# A nanobody against the helical face of an anti-sigma factor antagonist

The surface this nanobody covers is a mostly helical patch on an anti-sigma factor antagonist from an Actinomycetes bacterium. Leucines, valines and a tyrosine lie among serines and other polar or charged residues. All structures and effects on binding here are a model's predictions, and none has been measured.

Target sequence: MELQRQDFDQQPRSASRPGSGVEQFHLVGMNGTRVVVATGEIDIASSPGLWVALSEAIAAGQGEVIVDLSGVTFIDSQGLNVLLRAYKALSPEGRELCLRSPRPQARKALEVSGVASVLRMDG

Starting nanobody: QVQLQESGGGLVQPGGSLRLSCAASGDVSSILIMGWYRQSPGKQRELVATILDDGKINHVYSVKGRFTISRENAKNAWYLQMNSLKPEDTGVYYCHAFQKNGAQSWGQGTQVTVSS

The two are predicted to dock like this:
């Protein structure tokens, strides 16, 4: 069995709820560049909240959008899909999505899925 | 779900060329990223090249200029044209699909051997 998403496609029972935004995903930054700061686990339960924050970041600026992953302990394929969705929203405008400081689990998930080949990664 | 089948591997001399094919069936319209990966003897599987559904292509540094990923929509097929092959390119080559719903699929692999 080769590379399957099984190892990072878990549904944690205590995952943070999406929608409130401030505690798990929040937008900072100015001057056309926006940073979405993410913390905790990004899975099917929290991924909608990540998309709301990314949508706001995309609408709020005209430059690159940065996702700070330094606080992210886990990301599954649903979270990866949201990152790709943001990339596809930005790409026609010549804007980039940049991932900052992924921890080892998130880095492996991004690399195994091929998503890392699409997005710029810092740290 | 998507099913992938690789073909086109074989034995080739250094400096030679091969064209790998990846035939896809099932929910092919859902594929966002198609990639070629390889696993060399004694090493972990590594990315070689990707192509997105909008046509954007990325190659890893070690194969840039020698390998070309492409897609033939009419046949639901993806290709890896490999030129100027080196012994270091020897390994099992896999195609991989990342789908809109987050699902991922792998082919069974095709062996490429570059040897004099």
């Amino acid at each position: 069995m080769e590379l399957q998403r099984q190892d990072f496609d878990q549904q944690p029972r205590s995952a943070s709820r999406p929608g409130s935004g401030v505690e798990q995903f929040h937008l900072v930054g100015m001057n056309g560049t926006r940073v979405v700061v993410a913390t905790g686990e990004i899975d099917i339960a929290s991924s909608p909240g990540l998309w709301v924050a990314l949508s706001e970041a995309i609408a709020a600026g005209q430059g690159e959008v940065i996702v700070d992953l330094s606080g992210v302990t886990f990301i599954d394929s649903q979270g990866l899909n949201v990152l790709l969705r943001a990339y596809k929203a930005l790409s026609p405008e010549g804007r980039e999505l940049c991932l900052r400081s992924p921890r080892p689990q998130a880095r492996k998930a991004l690399e195994v899925s091929g998503v890392a080949s699409v997005l710029r990664m810092d740290g | 779900q998507v099913q992938l089948q690789e073909s086109g591997g074989g034995l080739v001399q250094p400096g030679g060329s091969l064209r790998l094919s990846c035939a896809a069936s099932g929910d092919v319209s859902s594929i966002l990223i198609m990639g070629w990966y390889r696993q060399s003897p004694g090493k972990q599987r590594e990315l070689v090249a990707t192509i997105l559904d909008d046509g954007k292509i990325n190659h890893v540094y070690s194969v840039k200029g020698r390998f070309t990923i492409s897609r033939e929509n009419a046949k639901n097929a993806w290709y890896l044209q490999m030129n100027s092959l080196k012994p270091e390119d020897t390994g099992v080559y896999y195609c991989h699909a990342f789908q809109k719903n987050g699902a991922q699929s792998w082919g069974q692999g095709t062996q490429v051997t570059v040897s004099s």

Numbering is sequential along each chain and follows no antibody scheme. At the start, binder I33 in CDR1, L52 in CDR2 and F98 in CDR3 together cover target L80, L84, Y87, V115 and V118. Each variant edits the running best, initially this nanobody.

## L to K at position 52, G to R at position 102

With K52 and R102, the nanobody is far less likely to bind, by the model, and has no reliable pose. Binder L52 lay against target Y87 and V118, while G102 grazed target S77. Burying a charge or crowding CDR3 could each be responsible.

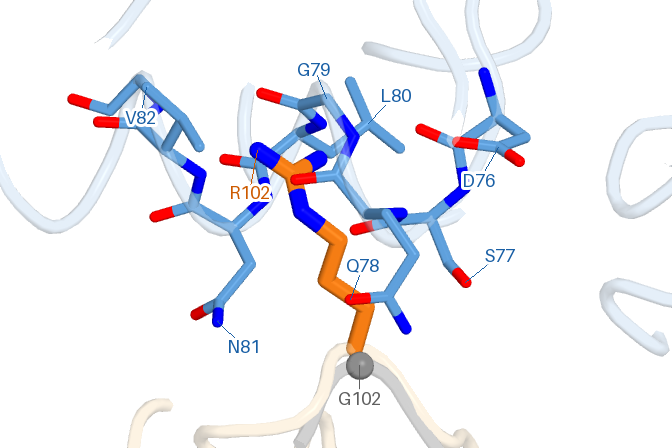
G to R at position 102, overlaid on the earlier pose near target S77, with the old residue gray, the new orange and the target blue. The close-ups each come from a single predicted structure, whose polar contacts are dashed; the text goes by what most predictions agree on, which may be fewer bonds.

## N to G at position 101

Glycine makes predicted binding more likely and enters the running best. The backbone at 101 keeps its hydrogen bond to target Q78 and takes over from binder K100 in bonding to target N81. Glycine's freedom to bend may help the loop settle against the helix.

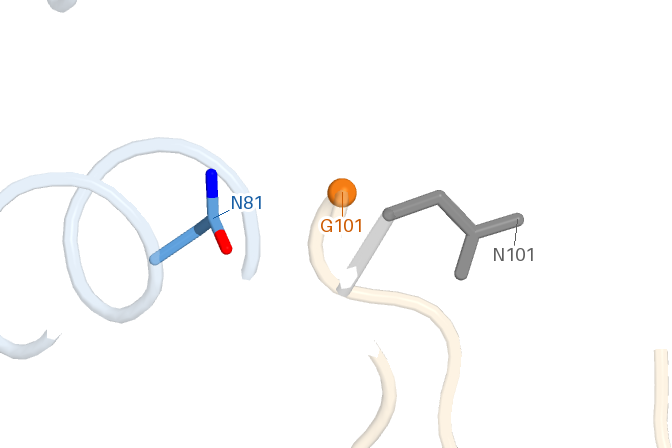
N to G at position 101, beside target N81.

## Q to N at positions 99 and 104

Shortening both glutamines leaves a variant far less likely to bind, by the model. Position 99 loses its faint touch on target N81, and 104 withdraws from target S113. Binder G101 also loses its bond to target N81, suggesting a disturbed CDR3 that gains elsewhere cannot offset.

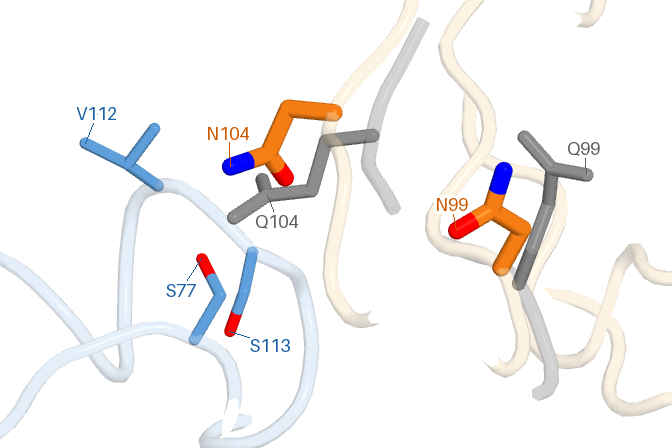
Q to N at positions 99 and 104, with target S77, V112 and S113.

## I to H at position 33, D to I at position 54

The model finds binding far less likely with H33 and I54, and cannot place the variant reliably. Binder I33 rested on target L84 and V115, whereas D54 only brushed target Y87. Polar histidine may suit that greasy patch poorly, but the edits are not separated.

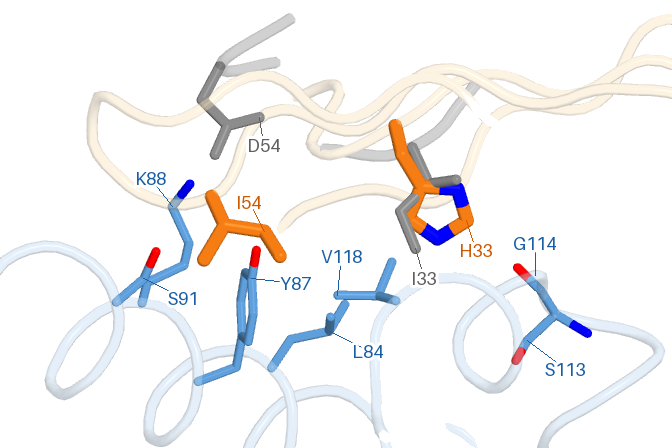
I to H at position 33 and D to I at 54, overlaid on the earlier pose near target L84 and Y87.

## L to F at position 52, K to D at position 100

The variant with F52 and D100 is more likely to bind, by the model, and becomes the running best. The ring keeps leucine's contacts with target Y87 and V118 and also reaches target L84 and K88. D100, like the lysine before it, skims target N81. Broader packing is a plausible reason, though either edit could contribute.

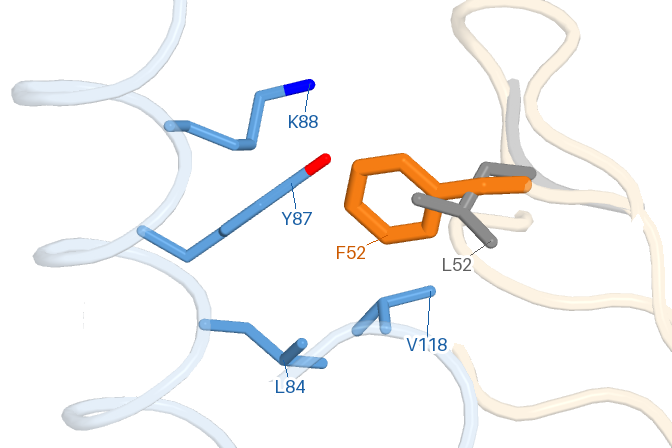
L to F at position 52, among target L84, Y87, K88 and V118.

## I to A at position 57

Alanine leaves the predicted chance of binding about the same and is not kept. Neither side chain holds a steady contact with the target, which may explain the indifference, although neighbouring binder N58 gains a bond to the backbone of target S117.

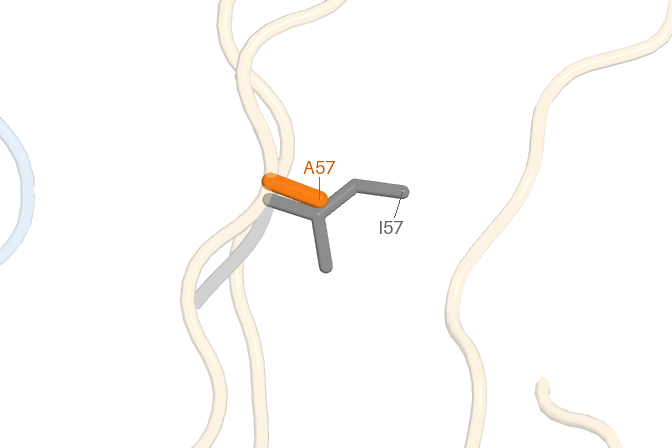
I to A at position 57, with no target residue near enough to draw.

## N to G at position 58

By the model, G58 makes binding less likely. Asparagine rested against target S117, and glycine has no side chain to do so. A new hydrogen bond from binder D54 to target Y87 apparently does not compensate.

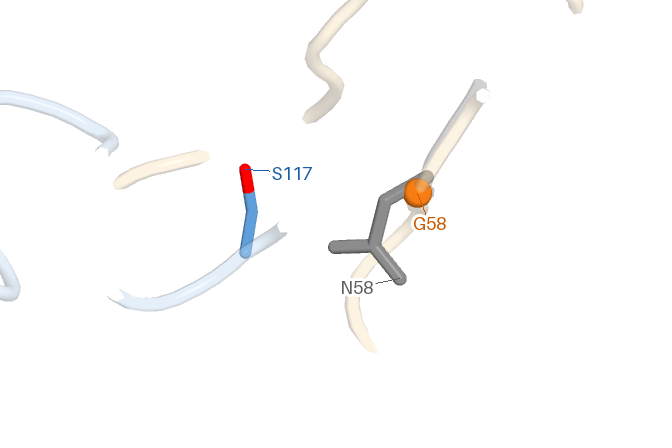
N to G at position 58, beside target S117.

## D to F at position 54, K to I at position 56

Together, F54 and I56 make predicted binding far less likely. The charged originals hardly met the target, whereas F54 lies against target L84, Y87 and K88, and I56 against target Y87. These added contacts do not explain the loss.

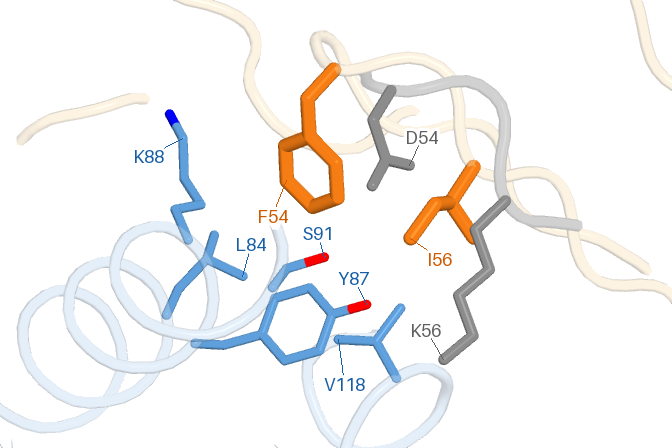
D to F at position 54 and K to I at 56, near target L84, Y87 and K88.

## D to L at position 54, F to E at position 98

A nanobody carrying L54 and E98 is far less likely to bind, by the model, and lacks a dependable pose. D54 was peripheral, but F98 covered target S77, L80, N81, L84 and S113. A carboxylate is costly to bury beside leucines, making E98 the likelier cause.

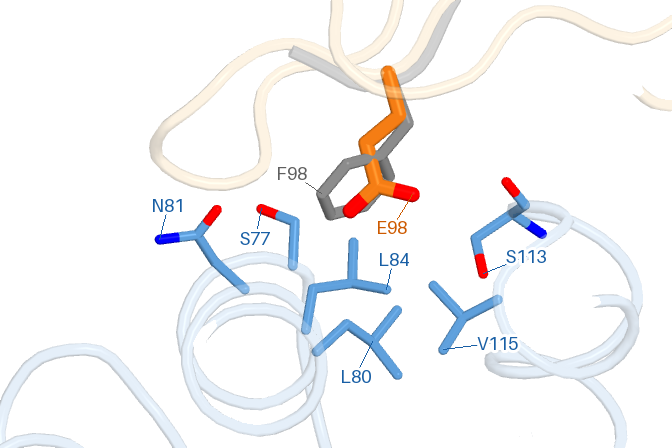
F to E at position 98, overlaid on the earlier pose near target L80, N81 and L84.

## L to Q at position 32, T to Y at position 50

With Q32 and Y50, modelled binding is far less likely and the placement uncertain. Binder L32 leaned on target L84, and T50 hydrogen-bonded to target S117. Glutamine may weaken a nonpolar contact, or tyrosine may be too large for threonine's space.

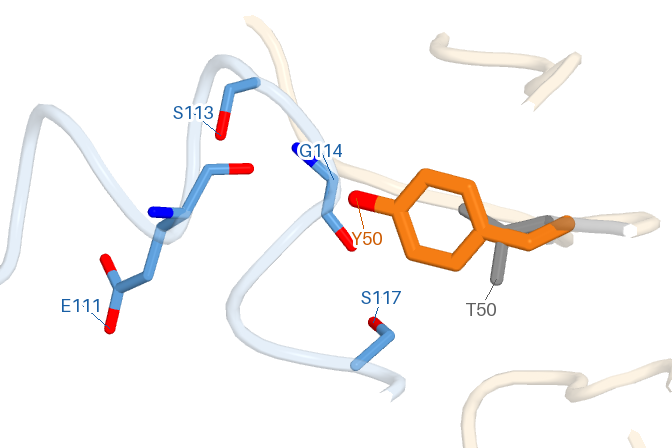
T to Y at position 50, with target G114 and S117.

## D to M at position 53, F to Y at position 98

The model judges the M53 and Y98 variant far less likely to bind. Methionine gives up the salt bridge to target K88, and binder F52 loses that lysine too. Tyrosine bonds to the backbone of target S77 and N81 but no longer covers target L80. Either change could matter.

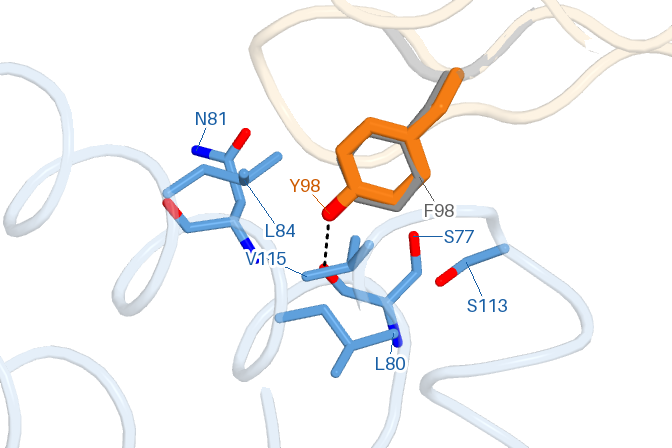
F to Y at position 98, among target S77, L80, N81 and L84.

## I to L at position 33, D to Q at position 53

L33 and Q53 make binding more likely, by the model, and both join the running best. Position 33 keeps target V115 while shifting from target L84 toward G114 and V118. Glutamine replaces the salt bridge to target K88 with a hydrogen bond, so a charge at 53 seems dispensable. Binder Y37 gains a bond to the backbone of target S113, and binder D54 one to target S91. Neither edit can take sole credit.

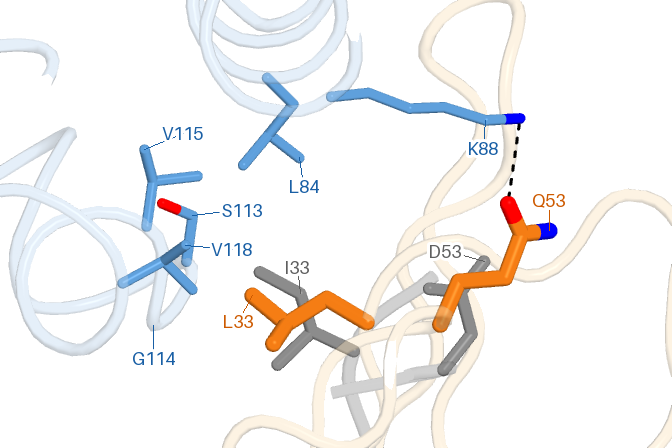
I to L at position 33 and D to Q at 53, with target K88, G114, V115 and V118.

## T to Q at position 50

With Q50, the nanobody is predicted to be less likely to bind. It trades threonine's hydrogen bond to target S117 for bonds to the backbone of target G114 and V118. Binder Y37, F52 and N58 each lose some packing, so the longer side chain may unsettle its neighbours.

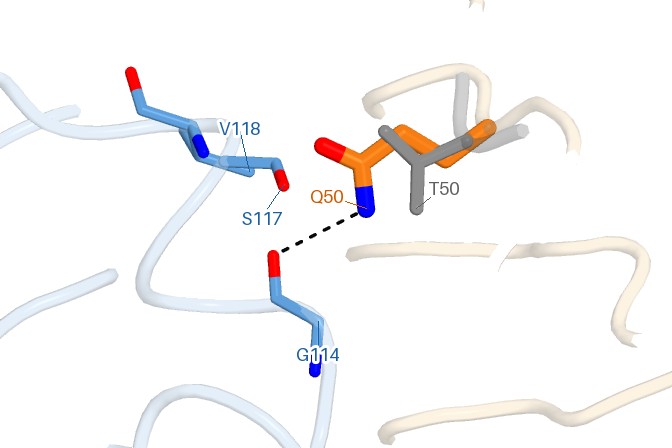
T to Q at position 50, near target G114, S117 and V118.

## D to S at position 100

Serine here is less likely to bind, by the model. In the running best, D100 now hydrogen-bonds to target N81, which serine scarcely reaches. Aspartate's length and carboxylate probably suit that amide better.

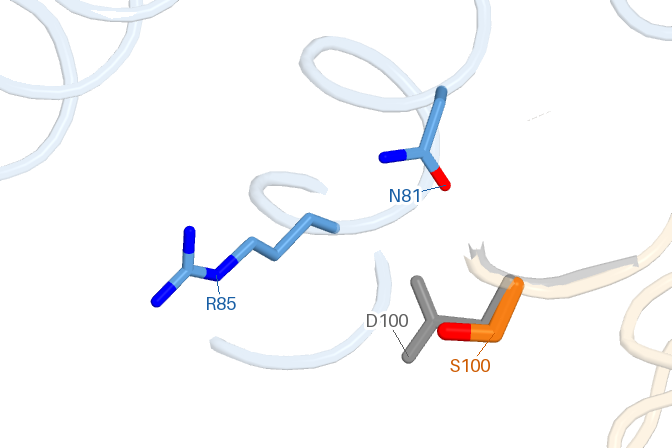
D to S at position 100, beside target N81 and R85.

## F to L at position 52, D to P at position 100

Predicted binding becomes far less likely with L52 and P100, and no trustworthy pose emerges. The edits remove the ring lying on target L84, Y87, K88 and V118 and the side chain bonding to target N81. Proline may also constrain CDR3.

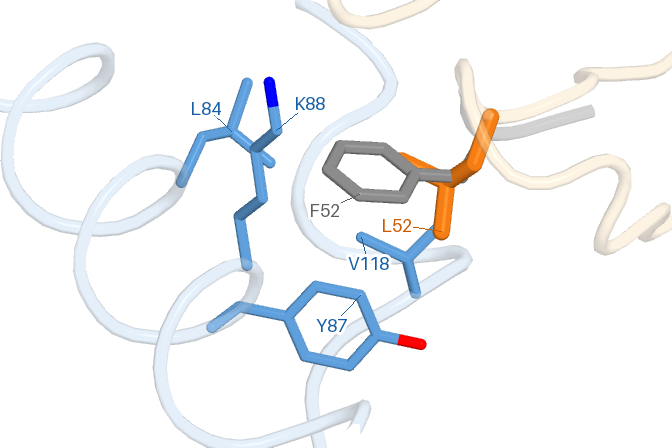
F to L at position 52, with target L84, Y87, K88 and V118.

## F to L at position 52, G to N at position 101

Restoring both starting residues makes binding far less likely, by the model. L52 falls short of target L84 and K88. The backbone bond to target N81 moves from binder position 101 back to 100. Both reversals may contribute.

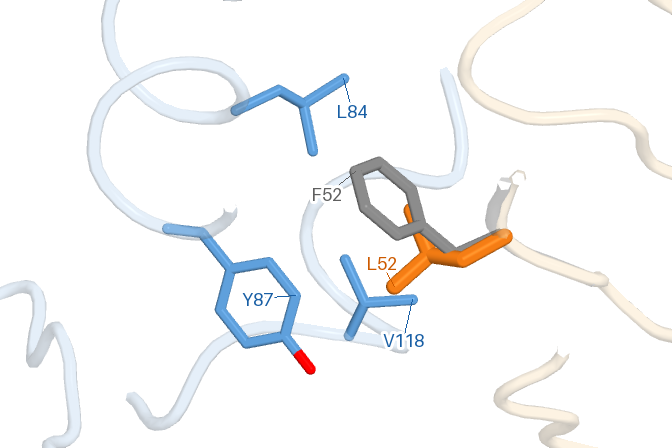
F to L at position 52, with the old binder overlaid on the new pose near target L84, Y87 and V118.

## G to K at position 101

The model makes the K101 variant far less likely to bind. The backbone bonds to target Q78 and N81 persist, so contacts offer no explanation. Since asparagine also fares worse than glycine, the loop may need glycine's flexibility or small size.

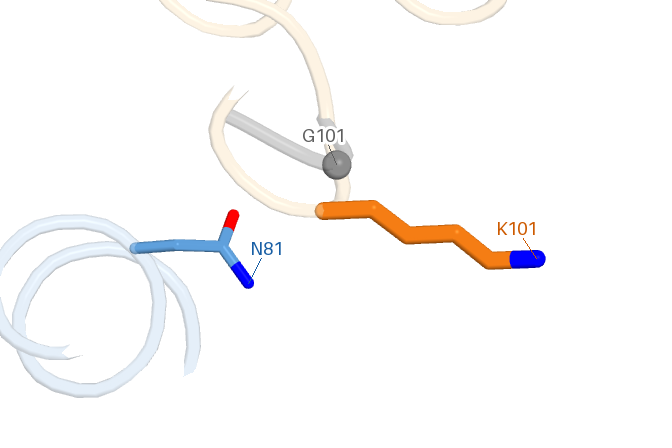
G to K at position 101, beside target N81.

## F to L at position 98

With L98, binding is far less likely in the model. Phenylalanine spanned target S77, L80, N81, L84, S113 and V115, of which leucine retains only L84. Hydrophobicity alone seems insufficient without the ring's breadth.

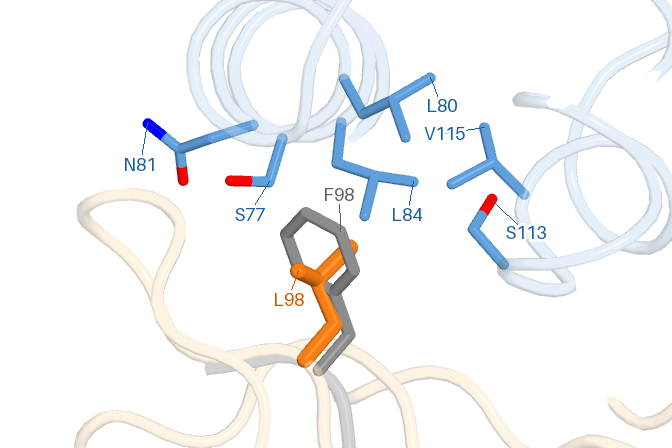
F to L at position 98, among target L80, N81, L84, S113 and V115.

## F to L at position 52

On its own, L52 leaves the nanobody far less likely to bind, by the model. Leucine keeps target Y87 and V118 but loses target L84 and K88, and binder T50, D54 and F98 also shed contacts. This isolates the value of the ring, which probably helps seat the surrounding interface.

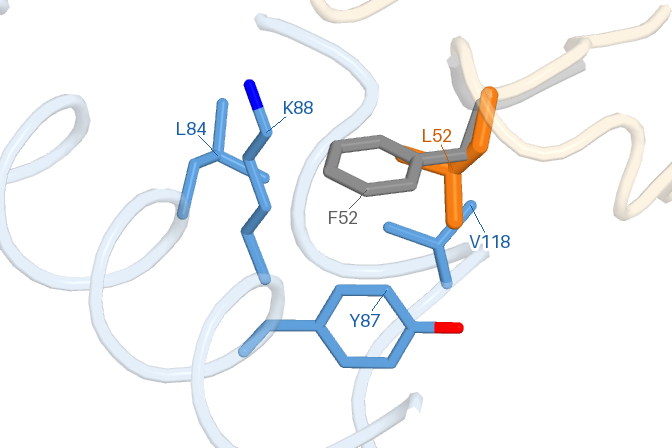
F to L at position 52, against target L84, Y87, K88 and V118.

## The final design

The overall best is the variant that introduces L33 and Q53, carrying F52, D100 and G101 from earlier edits. By the model, it is far more likely to bind than the starting nanobody, and its interface is predicted with confidence.

Final sequence: QVQLQESGGGLVQPGGSLRLSCAASGDVSSILLMGWYRQSPGKQRELVATIFQDGKINHVYSVKGRFTISRENAKNAWYLQMNSLKPEDTGVYYCHAFQDGGAQSWGQGTQVTVSS

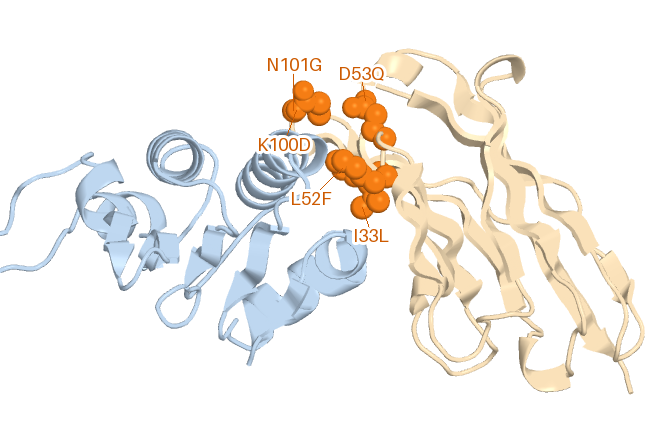
The final complex, with the target pale blue, the binder pale orange and side chains that differ from the start as orange spheres.

## What this target wants from a binder

The predictions favor phenylalanine at binder positions 52 and 98, both meeting target L84, and leucine is a poor substitute at either. Binder L32 and L33 extend this nonpolar core over target L84, V115 and V118, though neither is tested alone.

Around the core, they favor compact polar side chains: binder T50 and N58 against target S117, and binder D100 against target N81. Glycine is preferred at 101, where the backbone meets target Q78 and N81. A hydrogen-bonding residue at 53 appears to suit target K88, while framework Y37 holds the target backbone from V112 to G114.

The predictions argue against shrinking either ring, enlarging position 50, trimming 58 or 100, or adding a side chain at 101. Paired edits also caution against charges in the core and hydrophobic replacements at binder positions 53, 54 and 56, even when some of these add contacts.